A phenylalanine set among aspartates on a helix marks this site on tryptophanase from Mycobacterium, placing an aromatic ring beside a run of negative charge. The binder is an antibody Fv. Every structure and outcome described here is computed by a model, and none is measured.

Target: MSTSDEVTFAWALTTEAHELFTPRERAWICITLGAGDSTRVVEHLLNAIAKHELTLTDDLVDSAFDWFVGFMGTDKEPRLRALVKSLRSPPLTPPQTSADWLPRAQRVVRRVPRTR

Starting design: VH: DVQLQESGPSLVKPSQTLSLTCSVTGDSKRSGQRSWIRKFPGNRLEYMGFVSYNGNTYYNPSLKSRISITRDTSKNQYYLDLNSVTTEDTATYYCANRNGKYWGQGTLVTVSA VL: DIVLTQSPATLSVTPGNSVSLSCRASQSQGNYIHWYQQKSHESPRLLIKYVDFLQSGIPSRFSGSGSGTDFTLSINSVETEDFGMYFCQQRDRGSSTFGGGTKLEIK

Here is the predicted structure of the unmutated complex.
Amino acid sequence: MSTSDEVTFAWALTTEAHELFTPRERAWICITLGAGDSTRVVEHLLNAIAKHELTLTDDLVDSAFDWFVGFMGTDKEPRLRALVKSLRSPPLTPPQTSADWLPRAQRVVRRVPRTR
Amino acid sequence: DVQLQESGPSLVKPSQTLSLTCSVTGDSKRSGQRSWIRKFPGNRLEYMGFVSYNGNTYYNPSLKSRISITRDTSKNQYYLDLNSVTTEDTATYYCANRNGKYWGQGTLVTVSA
Amino acid sequence: DIVLTQSPATLSVTPGNSVSLSCRASQSQGNYIHWYQQKSHESPRLLIKYVDFLQSGIPSRFSGSGSGTDFTLSINSVETEDFGMYFCQQRDRGSSTFGGGTKLEIK
């Protein structure tokens, strides 16, 4: 993830998690991003989100994984892997049964077919 | 509790436009990106493209001259239009979230004279 | 365009045995490989994202590994419910491609 993309991601997290932070903490976010330390801000935001068990949108969780991929093979990987793995997202739903399969079975059992 | 459902015709004649609708429920945050994928006879999957809630699109280059993916945010509906179809476009068409977590049940579209 | 080559095309296995399914990319993928299962008459199901992150609700006998151009889905002690198609997918911020699939069937 590029530095520009990381700053954009930091702002998206700040917006989603706005209610977790005091005005002082939001000022720290702004100052630290302005100083160019966007990696530090992202990690701080994700830790706070995980600590408070805030469920993120699917898009933000995917962005967190994309951010983390840039740290694979580094000494930060174990810590950041655990962090992004701990993020809460909407649950996975079971696979759906094919529509073409079900209506034919239902017609045979429940109703006289229109042309049969 | 995001649910997706495809709808549209099951039979389309060659040279016509295939038009399908993806209806989405349970997405109160309206943050998802919606993809169209098709499965050919023989179990091969092809990624067709996506549209985001804000209107950004991606189209598979092999389809780029024929494909359009659009949305109606007020209805939470997403549309696939595939122009100038041939029998090789016969497939089961799925809408899904781009992240792969939610899939519709699929709809078989047969292209036949 | 990225080409994903899955091998073998068909894999016959006796339940209880372990298997590995291969996905090879035409270019380095930077860990943007995802795995799906599709059983007969069902929509696809996401199993693993970003090479090795198992989705919640997927049995722990499934695991993923790999880097660069070579990726593997492993199933430890195959169960009868695991038979069906398996697809790898490359998906980054823009483009996406599926592999040709591996059919896992009873021996």

That phenylalanine is Phe65. Binder residues carry a VH or VL prefix, and unprefixed residues belong to the target. Numbering is sequential along each chain, not an antibody scheme. Each round is built on, and compared with, the best design so far.

## Round 1

VL Y50F + VL R93E alters a tyrosine resting on Phe65 and Val69, and an arginine salt-bridged to Asp5 and Asp66. The variant is expected to be a weaker binder. It has no reliable pose. Glutamate may be repelled by those aspartates, but the mutations cannot be separated.

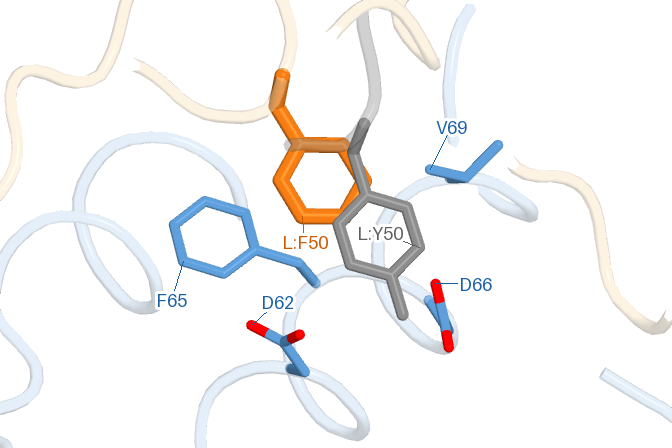
VL Y50F beside Asp62, Phe65, Asp66 and Val69, with the old side chain gray, the new one orange and target residues blue. Dashes in these pictures mark polar contacts in a single prediction; the text follows the consensus of the predictions, so the two can differ.

## Round 2

VL N31D + VL R93N replaces an asparagine lying against Met72 and the same arginine. A much weaker binder is expected. The model cannot place it with confidence; losing positive charge and adding negative charge plausibly both hurt at an acidic site.

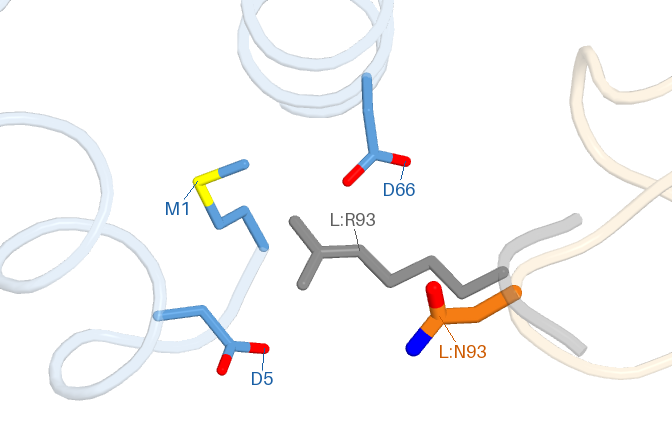
VL R93N, laid onto the earlier pose, near Met1, Asp5 and Asp66.

## Round 3

VL D52S removes an aspartate salt-bridged to Arg81. Predicted binding is about unchanged, and the starting design stays. In a shifted pose, the serine only grazes Arg81, suggesting that this bridge contributes little.

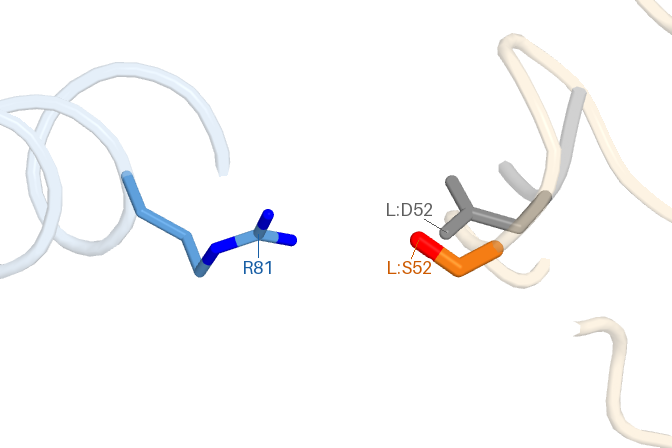
VL D52S beside Arg81.

## Round 4

VH K29T + VL F53W changes a lysine paired with Glu16 and a phenylalanine nestled against Phe65, Phe68, Arg81 and Lys85. Together they are expected to give a weaker binder. No dependable pose emerges, so the lost salt bridge, the larger ring or both could be responsible.

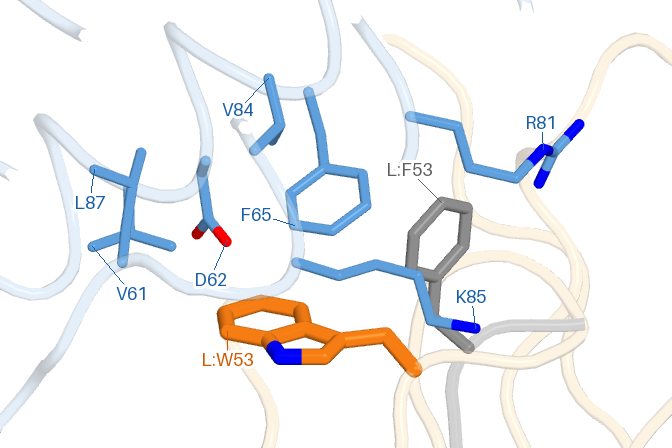
VL F53W among Phe65, Arg81, Val84 and Lys85.

## Round 5

VL D52R reverses the charge of the aspartate paired with Arg81. The prediction is a weaker binder. Its pose is uncertain, but a long, positive side chain probably sits poorly beside another arginine.

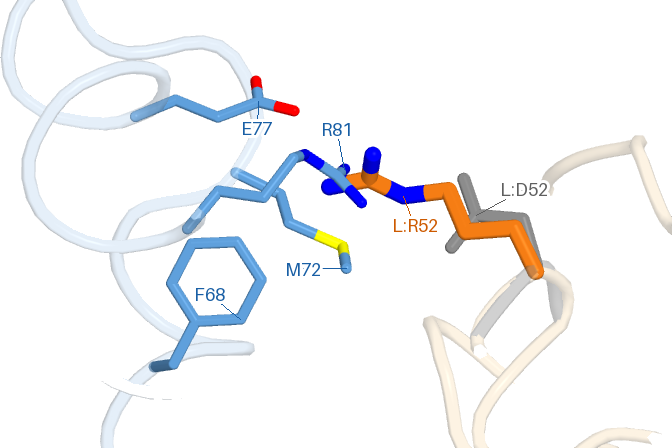
VL D52R, laid onto the earlier pose, near Phe68, Met72, Glu77 and Arg81.

## Round 6

VH K101D + VL R93N removes the arginine bridging Asp5 and Asp66, along with a lysine that pairs with Asp58, touches Leu92 and hydrogen-bonds to Ser89 and the Pro90 backbone. This design is expected to be a much weaker binder. It finds no convincing pose, probably because the aspartates lose positive partners and Asp58 would face a like charge.

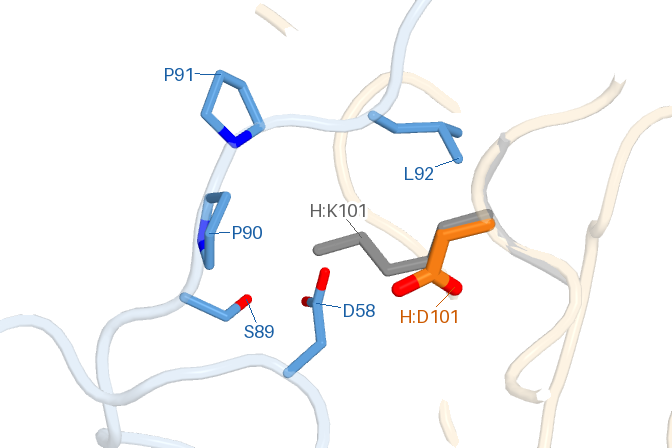
VH K101D, laid onto the earlier pose, near Asp58, Ser89, Pro90 and Leu92.

## Round 7

VH Q33S + VL Y32K replaces a glutamine that scarcely reaches Asp59 and a tyrosine that hydrogen-bonds to Asp66 and touches Val69. The result is expected to be a much stronger binder, and both mutations carry forward.

The antibody adopts a different pose, with VL Lys32 salt-bridged to Asp66 and VH Ser33 only brushing Asp59. The new charge pair is a plausible explanation, though neither mutation is tested alone.

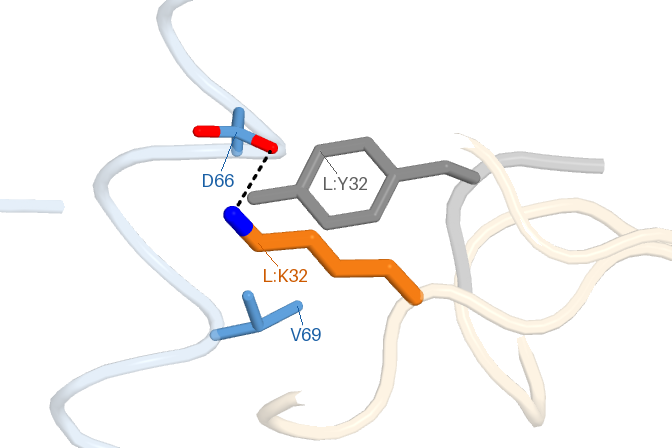
VL Y32K beside Asp66 and Val69.

## Round 8

VL Y50L replaces a tyrosine that now lies across Asp62, Phe65, Asp66 and Val69, hydrogen-bonding to the side chain and backbone of Asp62. The model expects a much weaker binder. The pose is unresolved, but leucine offers neither a flat ring nor a hydroxyl, and both may matter.

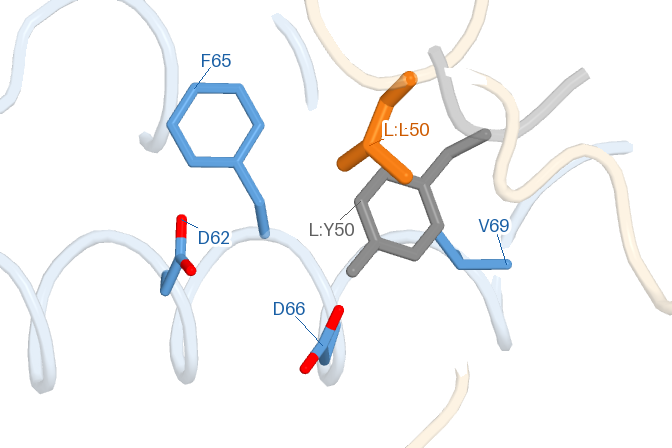
VL Y50L beside Asp62, Phe65, Asp66 and Val69.

## Round 9

VH K101R exchanges a lysine whose contact in this pose is a salt bridge to Asp58. A stronger binder is expected, making this the best design so far.

Arginine keeps the bridge, hydrogen-bonds to Ser89 and the Pro90 backbone, and touches Leu92. Its broad guanidinium group probably helps by serving several partners at once. As the pose shifts, VH Ser33 also gains a backbone hydrogen bond to Asp59, and VH Asn99 meets Asp62.

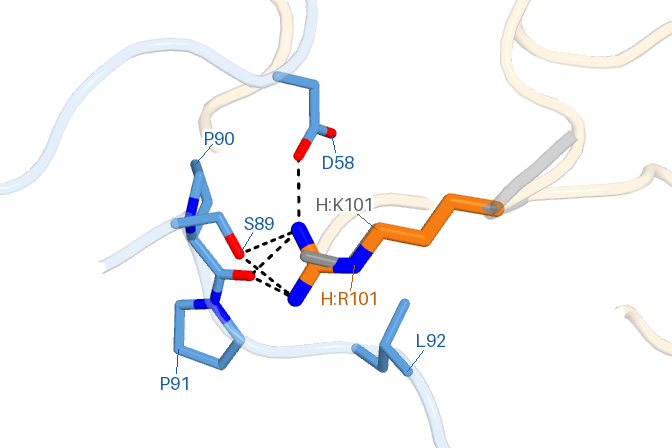
VH K101R near Asp58, Ser89, Pro90 and Leu92, with the old binder laid onto the new pose.

## Round 10

VH R98Y changes an arginine with no consistent target contact. The variant is expected to be a stronger binder, and the mutation is kept. The pose shifts, but tyrosine makes no lasting contact either, so the contacts do not explain the gain.

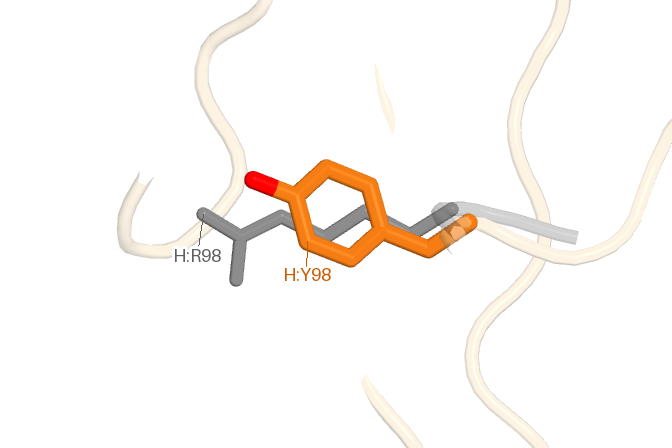
VH R98Y, with no target residue close enough to be drawn.

## Round 11

VH S33D + VL Y50F alters the serine hydrogen-bonded to Asp59 and the tyrosine hydrogen-bonded to Asp62. The pair is expected to make a weaker binder. VH Asp33 puts a like charge beside Asp59, while VL Phe50 keeps the ring's packing but loses the hydrogen bonds. Either could explain the decline.

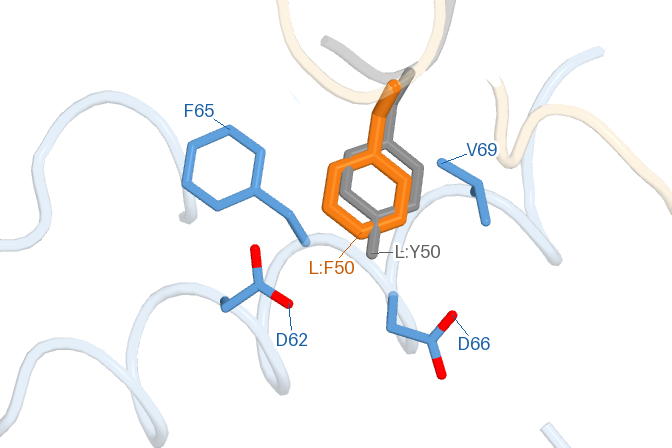
VL Y50F beside Asp62, Phe65, Asp66 and Val69.

## Round 12

VH Y102F + VL R91H changes a tyrosine resting on Leu92 and an arginine salt-bridged to Asp62. Here a much weaker binder is predicted. VH Phe102 moves to Asp58 and Thr93, and VL His91 has no stable target contact. Histidine is shorter and mostly neutral, so the lost bridge is a likely contributor, though not an isolated one.

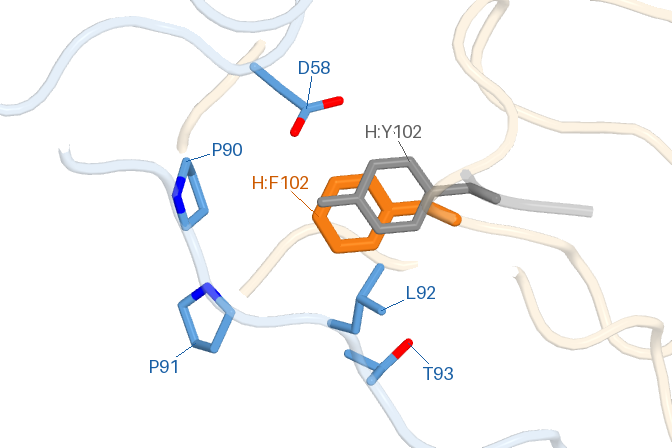
VH Y102F near Asp58, Pro91, Leu92 and Thr93.

## Round 13

VL N31G strips away the side chain touching Met72. This is expected to be a weaker binder. Glycine just skims Val69, and the shifted pose loses VH contacts with Asp58 and Asp59. Lost packing or a looser loop may be the cause.

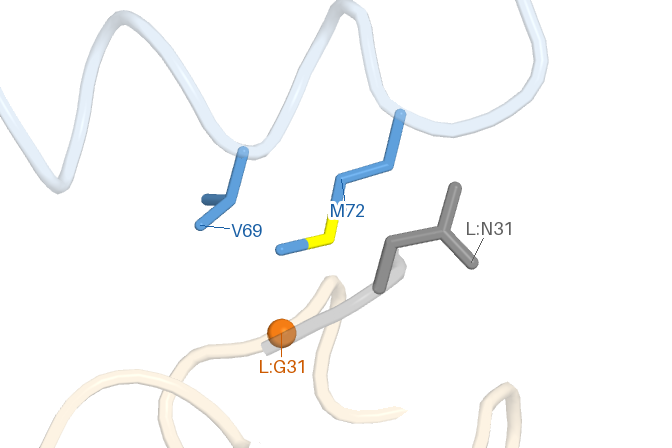
VL N31G near Val69 and Met72.

## Round 14

VL D52E lengthens the aspartate paired with Arg81 by one carbon. Expected binding is weaker. The salt bridge survives, but the pose shifts and VL Lys32 leaves Val69. Since serine was tolerated and arginine was not, short length seems more important here than negative charge.

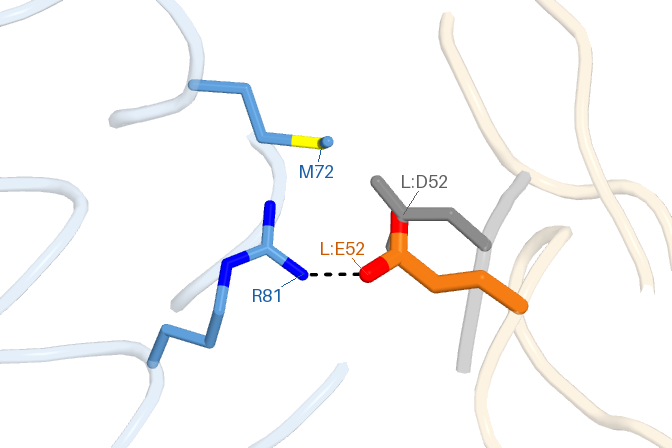
VL D52E near Met72 and Arg81.

## Round 15

VL Y50W enlarges the ring spanning Asp62, Phe65, Asp66 and Val69. With it, the design is expected to be a much weaker binder. Tryptophan touches the same residues and hydrogen-bonds to the Asp62 side chain, but loses the bond to its backbone. The pose shifts, suggesting that tyrosine's exact shape and hydroxyl position matter.

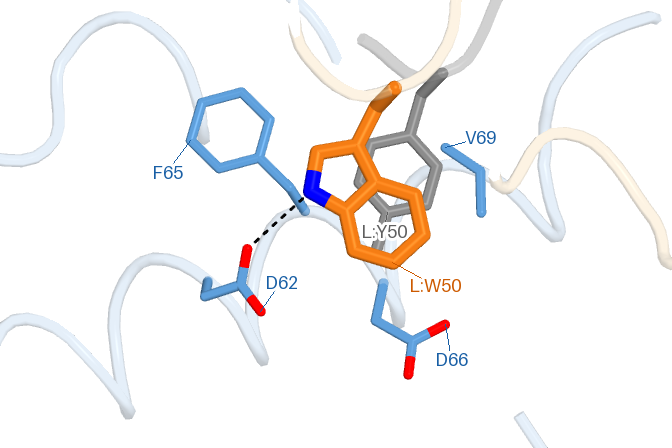
VL Y50W beside Asp62, Phe65, Asp66 and Val69.

## Round 16

VL D92S removes an aspartate lying close to the like-charged Asp66. The variant is expected to be a comparable binder and is not kept. Serine makes no persistent contact. The repulsion may have been mild, or its relief offset by the shift in pose.

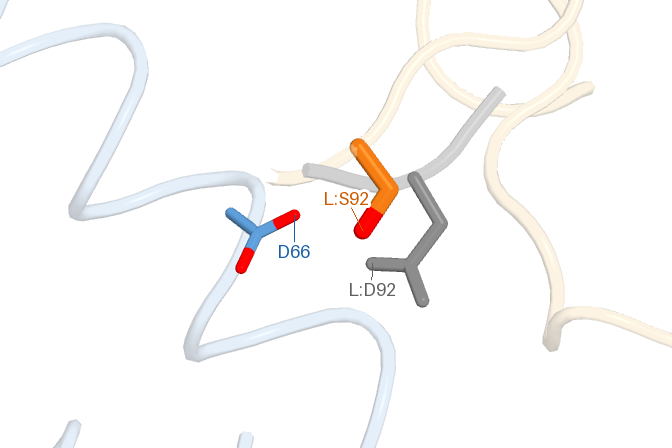
VL D92S near Asp66.

## Round 17

VL R91Y replaces the arginine salt-bridged to Asp62. A much weaker binder is the expected result. Tyrosine touches and hydrogen-bonds to Asp62, yet the pose shifts and VH contacts with Asp59 are lost. Together with the histidine variant, this suggests that Asp62 needs a charged partner here.

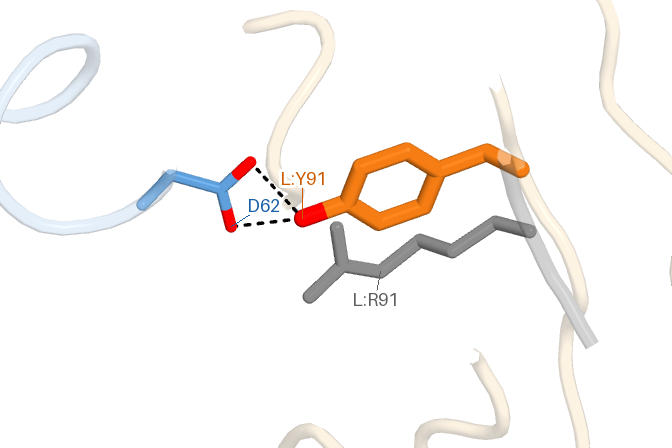
VL R91Y beside Asp62.

## Round 18

VL D52W + VL F53M changes the aspartate paired with Arg81 and the phenylalanine lying against Phe65, Phe68, Arg81, Val84 and Lys85. The combination is expected to be a much weaker binder. No trustworthy pose is found. Bulk at VL 52 and loss of the neighboring ring are both plausible causes.

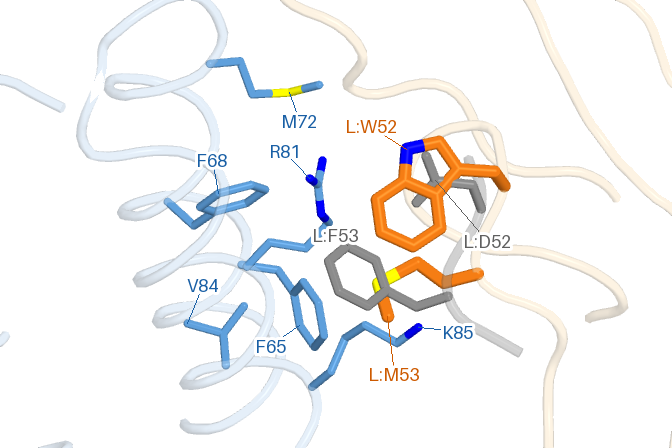
VL D52W + VL F53M among Phe65, Phe68, Met72, Arg81, Val84 and Lys85.

## What this target wants

The best design overall comes from round 10 and carries VH Q33S + VH R98Y + VH K101R + VL Y32K. It is expected to be a much stronger binder than the start, and its interface is modelled with confidence.

Final design: VH: DVQLQESGPSLVKPSQTLSLTCSVTGDSKRSGSRSWIRKFPGNRLEYMGFVSYNGNTYYNPSLKSRISITRDTSKNQYYLDLNSVTTEDTATYYCANYNGRYWGQGTLVTVSA VL: DIVLTQSPATLSVTPGNSVSLSCRASQSQGNKIHWYQQKSHESPRLLIKYVDFLQSGIPSRFSGSGSGTDFTLSINSVETEDFGMYFCQQRDRGSSTFGGGTKLEIK

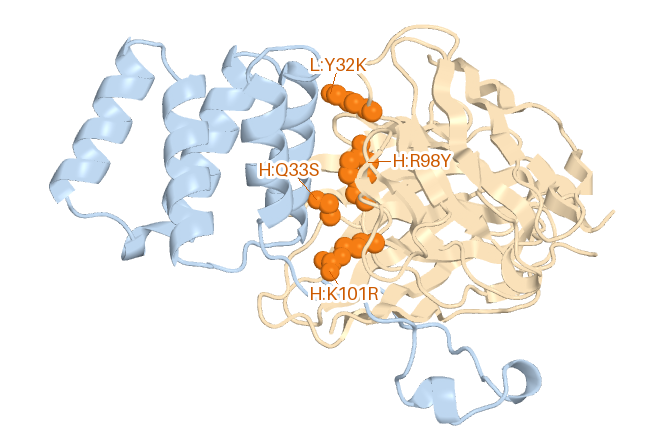
The final complex, with the target pale blue, the binder pale orange and side chains that differ from the start as orange spheres.

The predictions favor positive side chains facing the target's aspartates: VH Arg101 at Asp58, VL Arg91 at Asp62 and VL Lys32 at Asp66. VL Arg93 pairs with Asp5 and VH Lys29 with Glu16, although neither is changed alone. Small, neutral VH Ser33 hydrogen-bonds to Asp59.

Around Phe65, they favor aromatic rings of a particular size: tyrosine at VL 50, whose hydroxyl can reach Asp62, and, less certainly, phenylalanine at VL 53. They also prefer a short side chain at VL 52, asparagine over glycine at VL 31 beside Met72, and tyrosine over arginine at VH 98, for reasons the contacts leave open.

The changes to avoid, on these predictions, are new acids near the aspartates, loss of their positive partners, long side chains at VL 52, and replacement of VL Tyr50, even by another aromatic.